Engineer: The target is a family I36 peptidase inhibitor from Streptosporangiaceae: MSVRRGARLVSLAALAGAAALSLAPQTARAAVEDCKPGSICAWSGYNYTGTMTYLSPGSGCVRPPFPILSIKNTFGSPGIPAVAAVYGSAGCTGPIIGGVGAGAGIPFLPQPGVSVFLAW

The starting nanobody, numbered sequentially, is: QVQLVESGGALVQPGGSLRLSCAASGFTYYIYVRRWYRQAPGKEREWVAGIRIGRGRTSYEDSVKGRFTISRDDARNTVYLQMNSLKPEDTAVYYCAALAVDWGPTTILKDYWGQGTQVTVSS

Co-folded model of the target and the binder:
């Protein structure tokens, strides 16, 4: 199920003459509900906002299509499900800046994640 | 004291083969994945291969697929990297790593690294 929060292309505030009443569309945002259950998802913004991507378990070390600021593992229990380790350096090197097991999420990574190690 | 010890690095000719070993000891956390990385002169360290402990699933960086095979010997707590059809670009220090997991309300992940073993592929 995809949940989109309010893109609006047109503002009613047409033309009081102030540029501040721009009809700029809301930035499309991904919500955590956009992440299909049984998936690992990552976002370009904090708190599961901005652009979203899926991260495929068992892929080894991957470079997300954008630096990530939040990540959620929607796999259910029980067992030892897929795990993601987030790194602030390329190539899944250097310190781990966040990790998510089943059901866990990190709404505020301490720095942008640029590589992720994905294991089953 | 957690230790990972690589061995098996050598000088080999192009097209040759070599097997690296990584023995692990002293771990008190569950080791989730054993991995091999390499670092060529003047380059960043890069991931090469990984194996999921328990399930045995393997994964490889594209440039080594079909040439390198990661495997394990659970009785010796050792993982191997069999390297075939070696090329000069495989010249690097090879490191093993272990991703350990402490399961709890928040998953805690920690990497452990070995000291490295030199592989040189040259005529």
């Amino acid at each position: 199920m995809s949940v989109r929060r309010g893109a609006r292309l047109v503002s009613l505030a047409a033309l009081a003459g102030a540029a501040a009443l721009s009809l700029a569309p809301q930035t499309a945002r991904a919500a955590v509900e956009d992440c299909k259950p049984g998936s690992i998802c990552a976002w370009s913004g904090y708190n599961y906002t901005g652009t979203m991507t899926y991260l495929s378990p068992g892929s080894g070390c991957v470079r997300p299509p954008f630096p990530i600021l939040s990540i959620k593992n929607t796999f259910g229990s029980p067992g030892i499900p897929a795990v993601a380790a987030v790194y602030g350096s390329a190539g899944c090197t250097g310190p781990i800046i966040g990790g998510v097991g089943a059901g866990a999420g990190i709404p505020f990574l301490p720095q942008p994640g640029v590589s992720v190690f994905l294991a089953w | 004291q957690v230790q990972l010890v690589e061995s098996g690095g050598a000088l080999v000719q192009p097209g040759g083969s070599l097997r690296l070993s990584c023995a692990a000891s002293g771990f008190t956390y569950y080791i989730y994945v054993r991995r091999w990385y390499r670092q060529a002169p003047g380059k960043e360290r890069e991931w090469v291969a990984g194996i999921r402990i328990g399930r045995g699933r393997t994964s490889y960086e594209d440039s080594v697929k079909g040439r390198f095979t990661i495997s394990r010997d659970d009785a010796r707590n050792t993982v191997y990297l069999q390297m075939n059809s070696l090329k000069p670009e495989d010249t690097a220090v090879y490191y093993c790593a272990a991703l350990a997991v402490d399961w709890g309300p928040t998953t805690i992940l920690k990497d452990y690294w070995g000291q490295g073993t030199q592989v040189t592929v040259s005529s």

Analyst: All structures and binding effects here are computed predictions, not measurements.

Engineer: What does Y32L do in CDR1? The tyrosine rests against target I80, V83 and A119 and hydrogen-bonds to the P81 backbone.

Analyst: It ranks better and becomes the running best. Leucine keeps only the V83 contact, but binder R52 now bonds to the backbone of target P81, and binder R55 settles against that proline. The smaller side chain may let CDR2 approach.

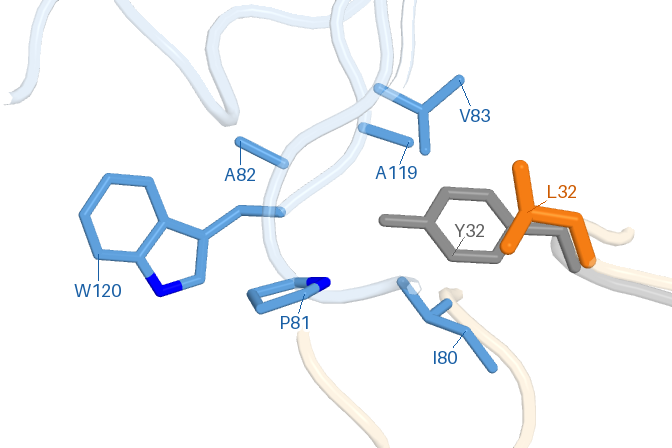
Y32L near target I80, P81, V83 and A119, with the old side chain gray, the new one orange and target residues blue. Here and below, any dashes link polar atoms that lie close in one sampled model; the description keeps to bonds found in a majority of the models.

Engineer: And R35V? This CDR1 arginine hydrogen-bonds to target Y87 and lies against F117.

Analyst: The predicted effect is strongly negative. No reliable binding arrangement emerges, perhaps because valine has neither arginine's reach nor its hydrogen-bonding tip.

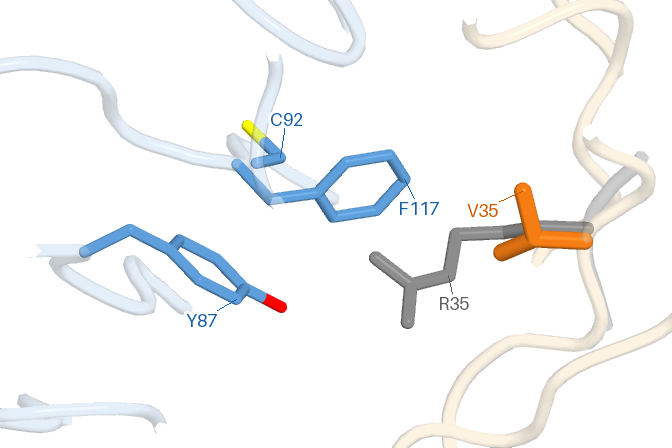
R35V with target Y87, C92 and F117.

Engineer: Binder S59, in CDR2, grazes the target's G58 to G60 stretch. What about S59G?

Analyst: It ranks about the same, so serine stays. Glycine skims target W120, while binder L32 and W113 pick up target A119 and T93, respectively. The hydroxyl seems dispensable.

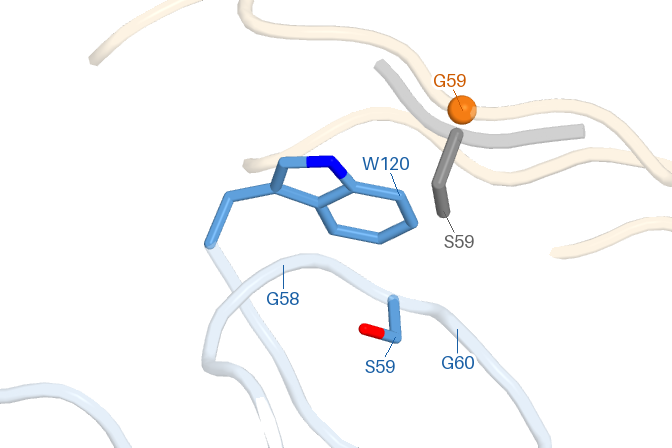
Binder S59G with target G58, S59, G60 and W120.

Engineer: How does R52W fare? This CDR2 arginine touches target P81 and W120 and hydrogen-bonds to both backbones.

Analyst: It ranks worse. Tryptophan meets target F117, A119 and W120 but makes neither bond. The added nonpolar contact apparently cannot replace them.

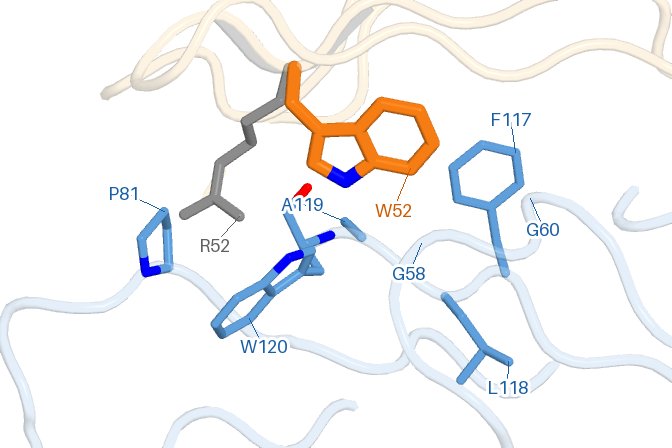
R52W with target P81, F117, A119 and W120.

Engineer: What if R52I puts an aliphatic side chain at that same spot?

Analyst: That is predicted to diminish binding. Isoleucine touches target A119 and W120 without the backbone bonds. Binder L32 gains target A119 and binder W103 gains V83, but binder R55 leaves P81. Both replacements suggest that this exposed backbone suits arginine's flexible hydrogen-bond donor.

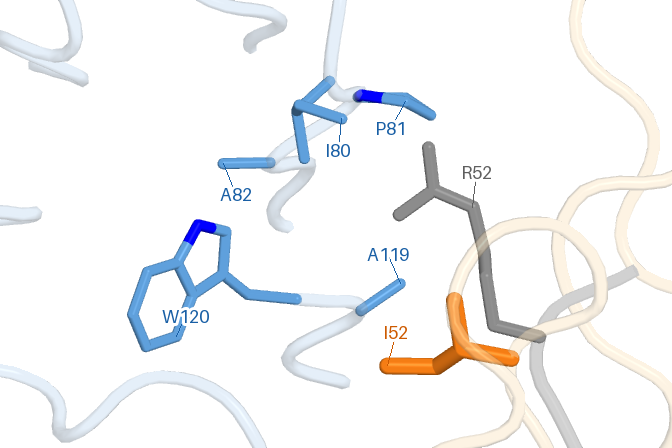
R52I with target P81, A119 and W120.

Engineer: In CDR3, W103 has no consistent target contact in the running best. What does W103Y change?

Analyst: The predicted effect is neutral, and tryptophan stays. Tyrosine finds no lasting partner either, which may explain the tolerance, although binder R55 loses target P81.

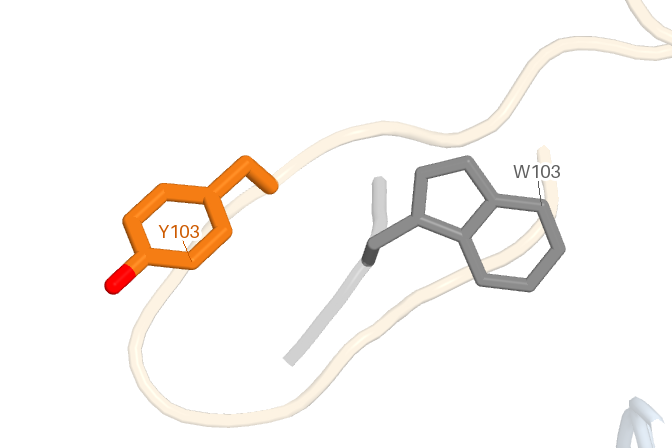
W103Y, with the old binder laid onto the new pose and no target residue close enough to draw.

Engineer: What about L32F+L99V? Binder L32 touches target V83, while L99 in CDR3 just brushes target A85, Y87, I96 and F117.

Analyst: This mutant ranks far worse and has no dependable docked structure. Phenylalanine might crowd its neighbors, or valine might leave a gap, but the two effects cannot be separated.

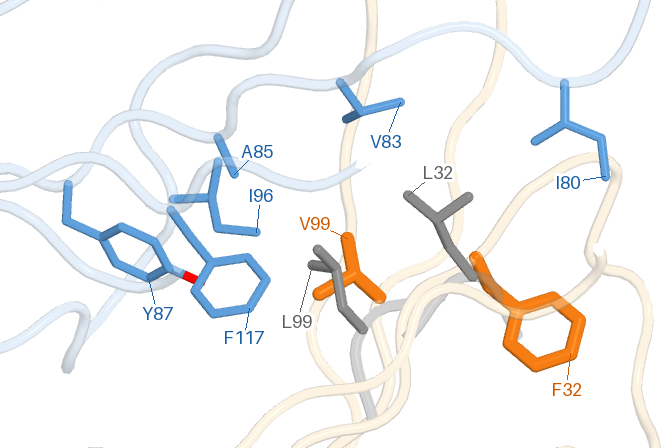
L32F+L99V with target V83, A85, Y87, I96 and F117.

Engineer: And L99K alone, at the leucine that brushes that patch?

Analyst: It is predicted to diminish binding sharply, and the complex cannot be placed with confidence. Burying a charge among largely nonpolar target side chains is a likely cost.

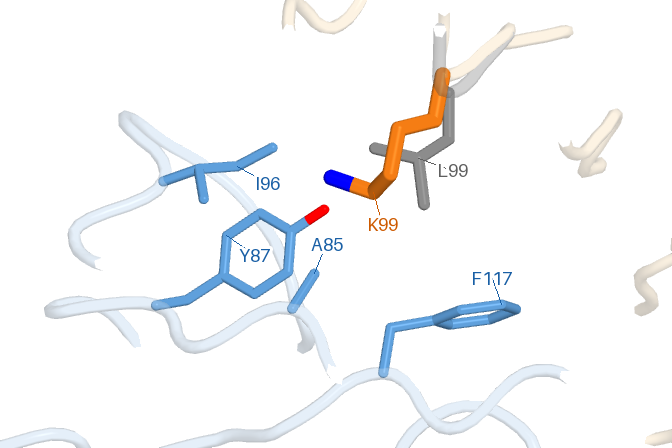
L99K laid onto the earlier design's pose, with target A85, Y87, I96 and F117.

Engineer: L99F puts an aromatic ring by the same patch. How does it rank?

Analyst: Far worse. Phenylalanine presses against target A85, I96 and F117, but binder D111 stops packing against target Y87, and binder R55 loses P81. Leucine's light touch may reflect a space that suits its shape and cannot take a ring without disturbing neighbors.

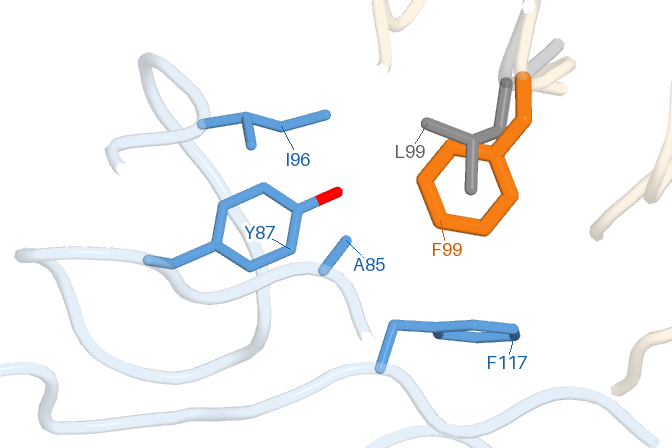
L99F with target A85, Y87, I96 and F117.

Engineer: R55 in CDR2 leans on target P81. What happens with R55G?

Analyst: Predicted binding is essentially unchanged, and arginine stays. Glycine only grazes target I80, so the arginine's contact with the proline seems to contribute little by itself.

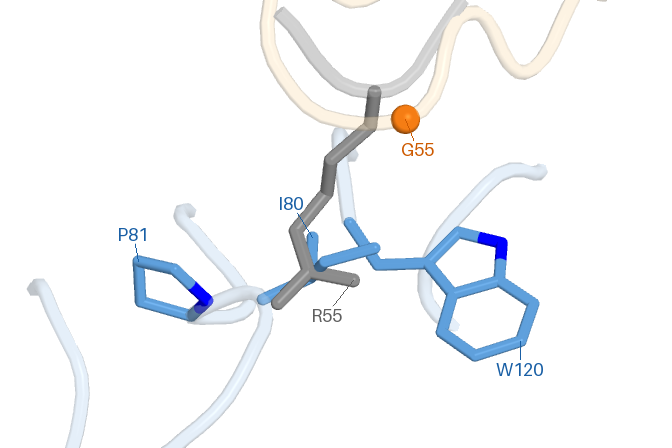
R55G with target I80, P81 and W120.

Engineer: What does T107L do? That CDR3 threonine has no persistent contact with the target.

Analyst: It is predicted to boost binding and joins Y32L in the running best. Leucine reaches target V100, although binder L109 loses target G99 and binder R55 loses P81. Covering the valine with a longer, nonpolar side chain plausibly outweighs those losses.

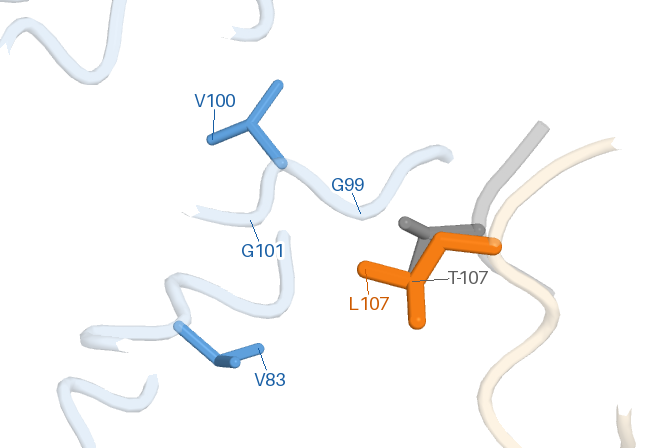
T107L with target V83, G99, V100 and G101.

Engineer: And Y30D+R34M? Neither CDR1 residue consistently touches the target.

Analyst: The predicted effect is positive, so both edits enter the running best. The new residues make no stable target contact either, but binder R55 regains target P81 and binder W103 meets V83. An indirect effect on loop shape or charge is possible, though the contacts do not settle the cause and neither edit can be credited alone.

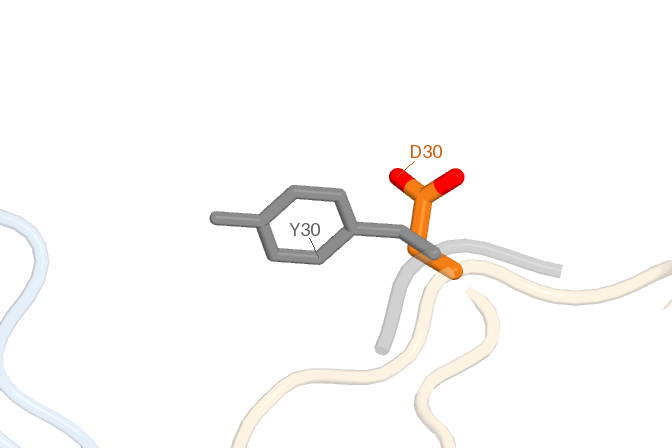
Y30D, with no target residue close enough to draw.

Engineer: Binder L32 now sits against target V83 and A119. How does L32D compare?

Analyst: It ranks worse. Aspartate hardly reaches V83 and loses A119, and binder R55 comes off target P81. A short, charged side chain probably suits this nonpolar surface poorly.

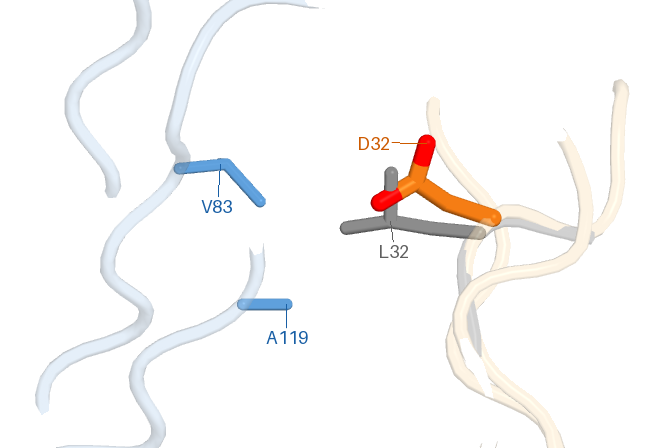
L32D with target V83 and A119.

Engineer: What about R35Y+S59T? Binder R35 still bonds to target Y87 and touches F117, and binder S59 skims target G58 to G60.

Analyst: The predicted effect is strongly negative, with no trustworthy arrangement of the complex. Given R35V, I suspect the loss of arginine, but this pair does not isolate it.

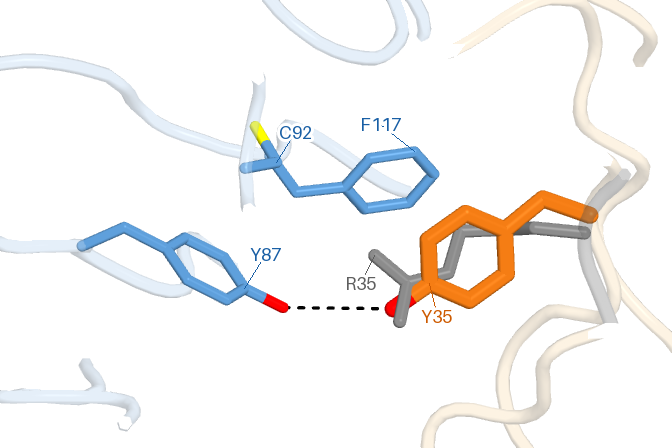
R35Y from the double mutant, with target Y87, C92 and F117.

Engineer: K110 in CDR3 lightly touches target I96. What does K110V do?

Analyst: It ranks about level, so lysine stays. Valine touches I96 just as lightly, suggesting a peripheral position. Binder R55 trades target P81 for I80 and W120, and binder W103 picks up P81, with no evident net benefit.

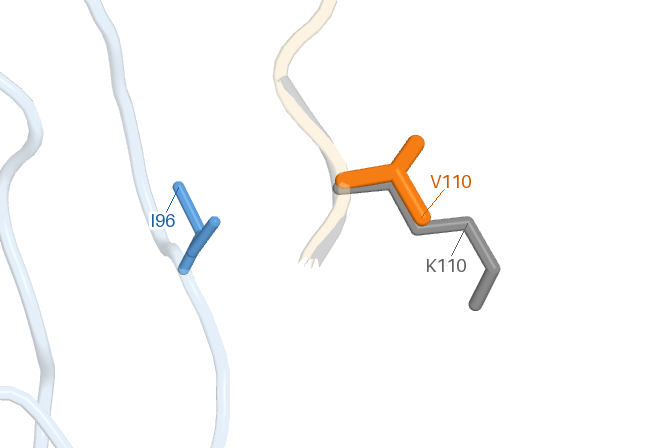
K110V with target I96.

Engineer: And R35Y by itself, replacing the arginine that engages target Y87 and F117?

Analyst: It ranks far worse even without S59T. Tyrosine keeps F117 but loses the Y87 hydrogen bond. Elsewhere, binder R55 bonds to the backbone of target G79, binder D111 gains I96, and target G99 passes from binder L107 to L109. Together with R35V, this suggests that the position needs arginine's long reach and polar tip.

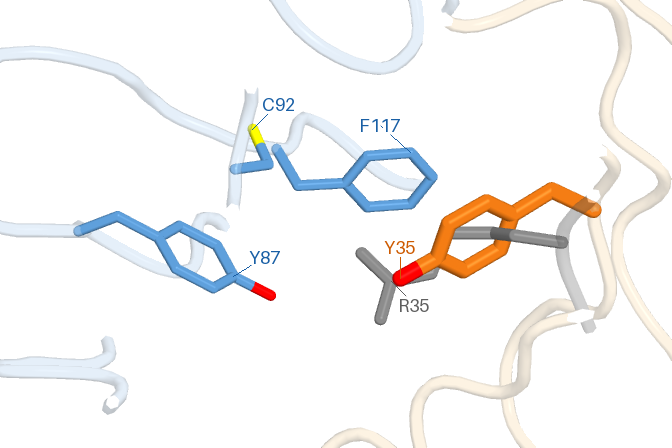
R35Y alone, with target Y87, C92 and F117.

Engineer: Which design is best overall?

Analyst: The one carrying Y30D+Y32L+R34M+T107L, which ranks far better than the start and has a confidently predicted interface: QVQLVESGGALVQPGGSLRLSCAASGFTYDILVMRWYRQAPGKEREWVAGIRIGRGRTSYEDSVKGRFTISRDDARNTVYLQMNSLKPEDTAVYYCAALAVDWGPTLILKDYWGQGTQVTVSS

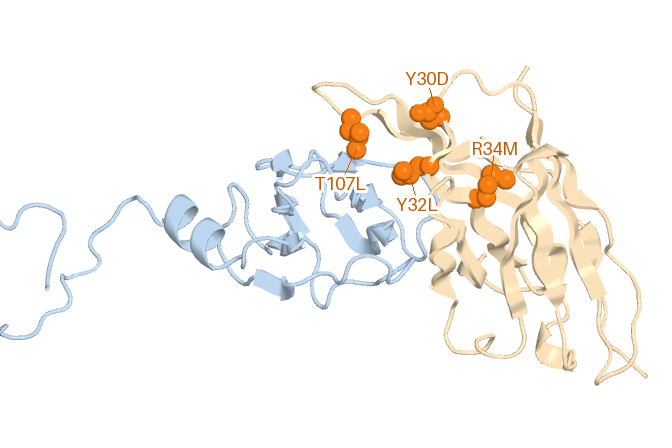
The final complex, with the target pale blue, the binder pale orange and side chains that differ from the start as orange spheres.

Engineer: What does this target want from a binder?

Analyst: The predictions favor well-placed hydrogen bonds alongside moderately sized nonpolar side chains. Arginine is preferred at binder position 35, bonding to target Y87 and resting on F117, and at 52, bonding to the target's P81 backbone and resting on W120. Binder D111 also bonds to Y87.

Leucines suit the nonpolar surface: binder L32 covers target V83 and A119, binder L107 covers G99 and V100, and binder L109 covers V83, A85 and I96. Binder L99 is favored despite its faint contacts. In the framework, Y37 engages target C92 and T93, and W47 covers target G60, C61 and F117, while CDR residues V33 and R57 touch target F117 and W120, respectively. Those four binder positions, like 109 and 111, have no mutants here, so their preferences remain open.

Binder positions 55, 59, 103 and 110 each tolerate the single edit tried. The predictions argue against putting a charge at 32 or 99, an aromatic ring at 99 or tyrosine at 32, and against trading the hydrogen bonds of R35 or R52 for nonpolar contact.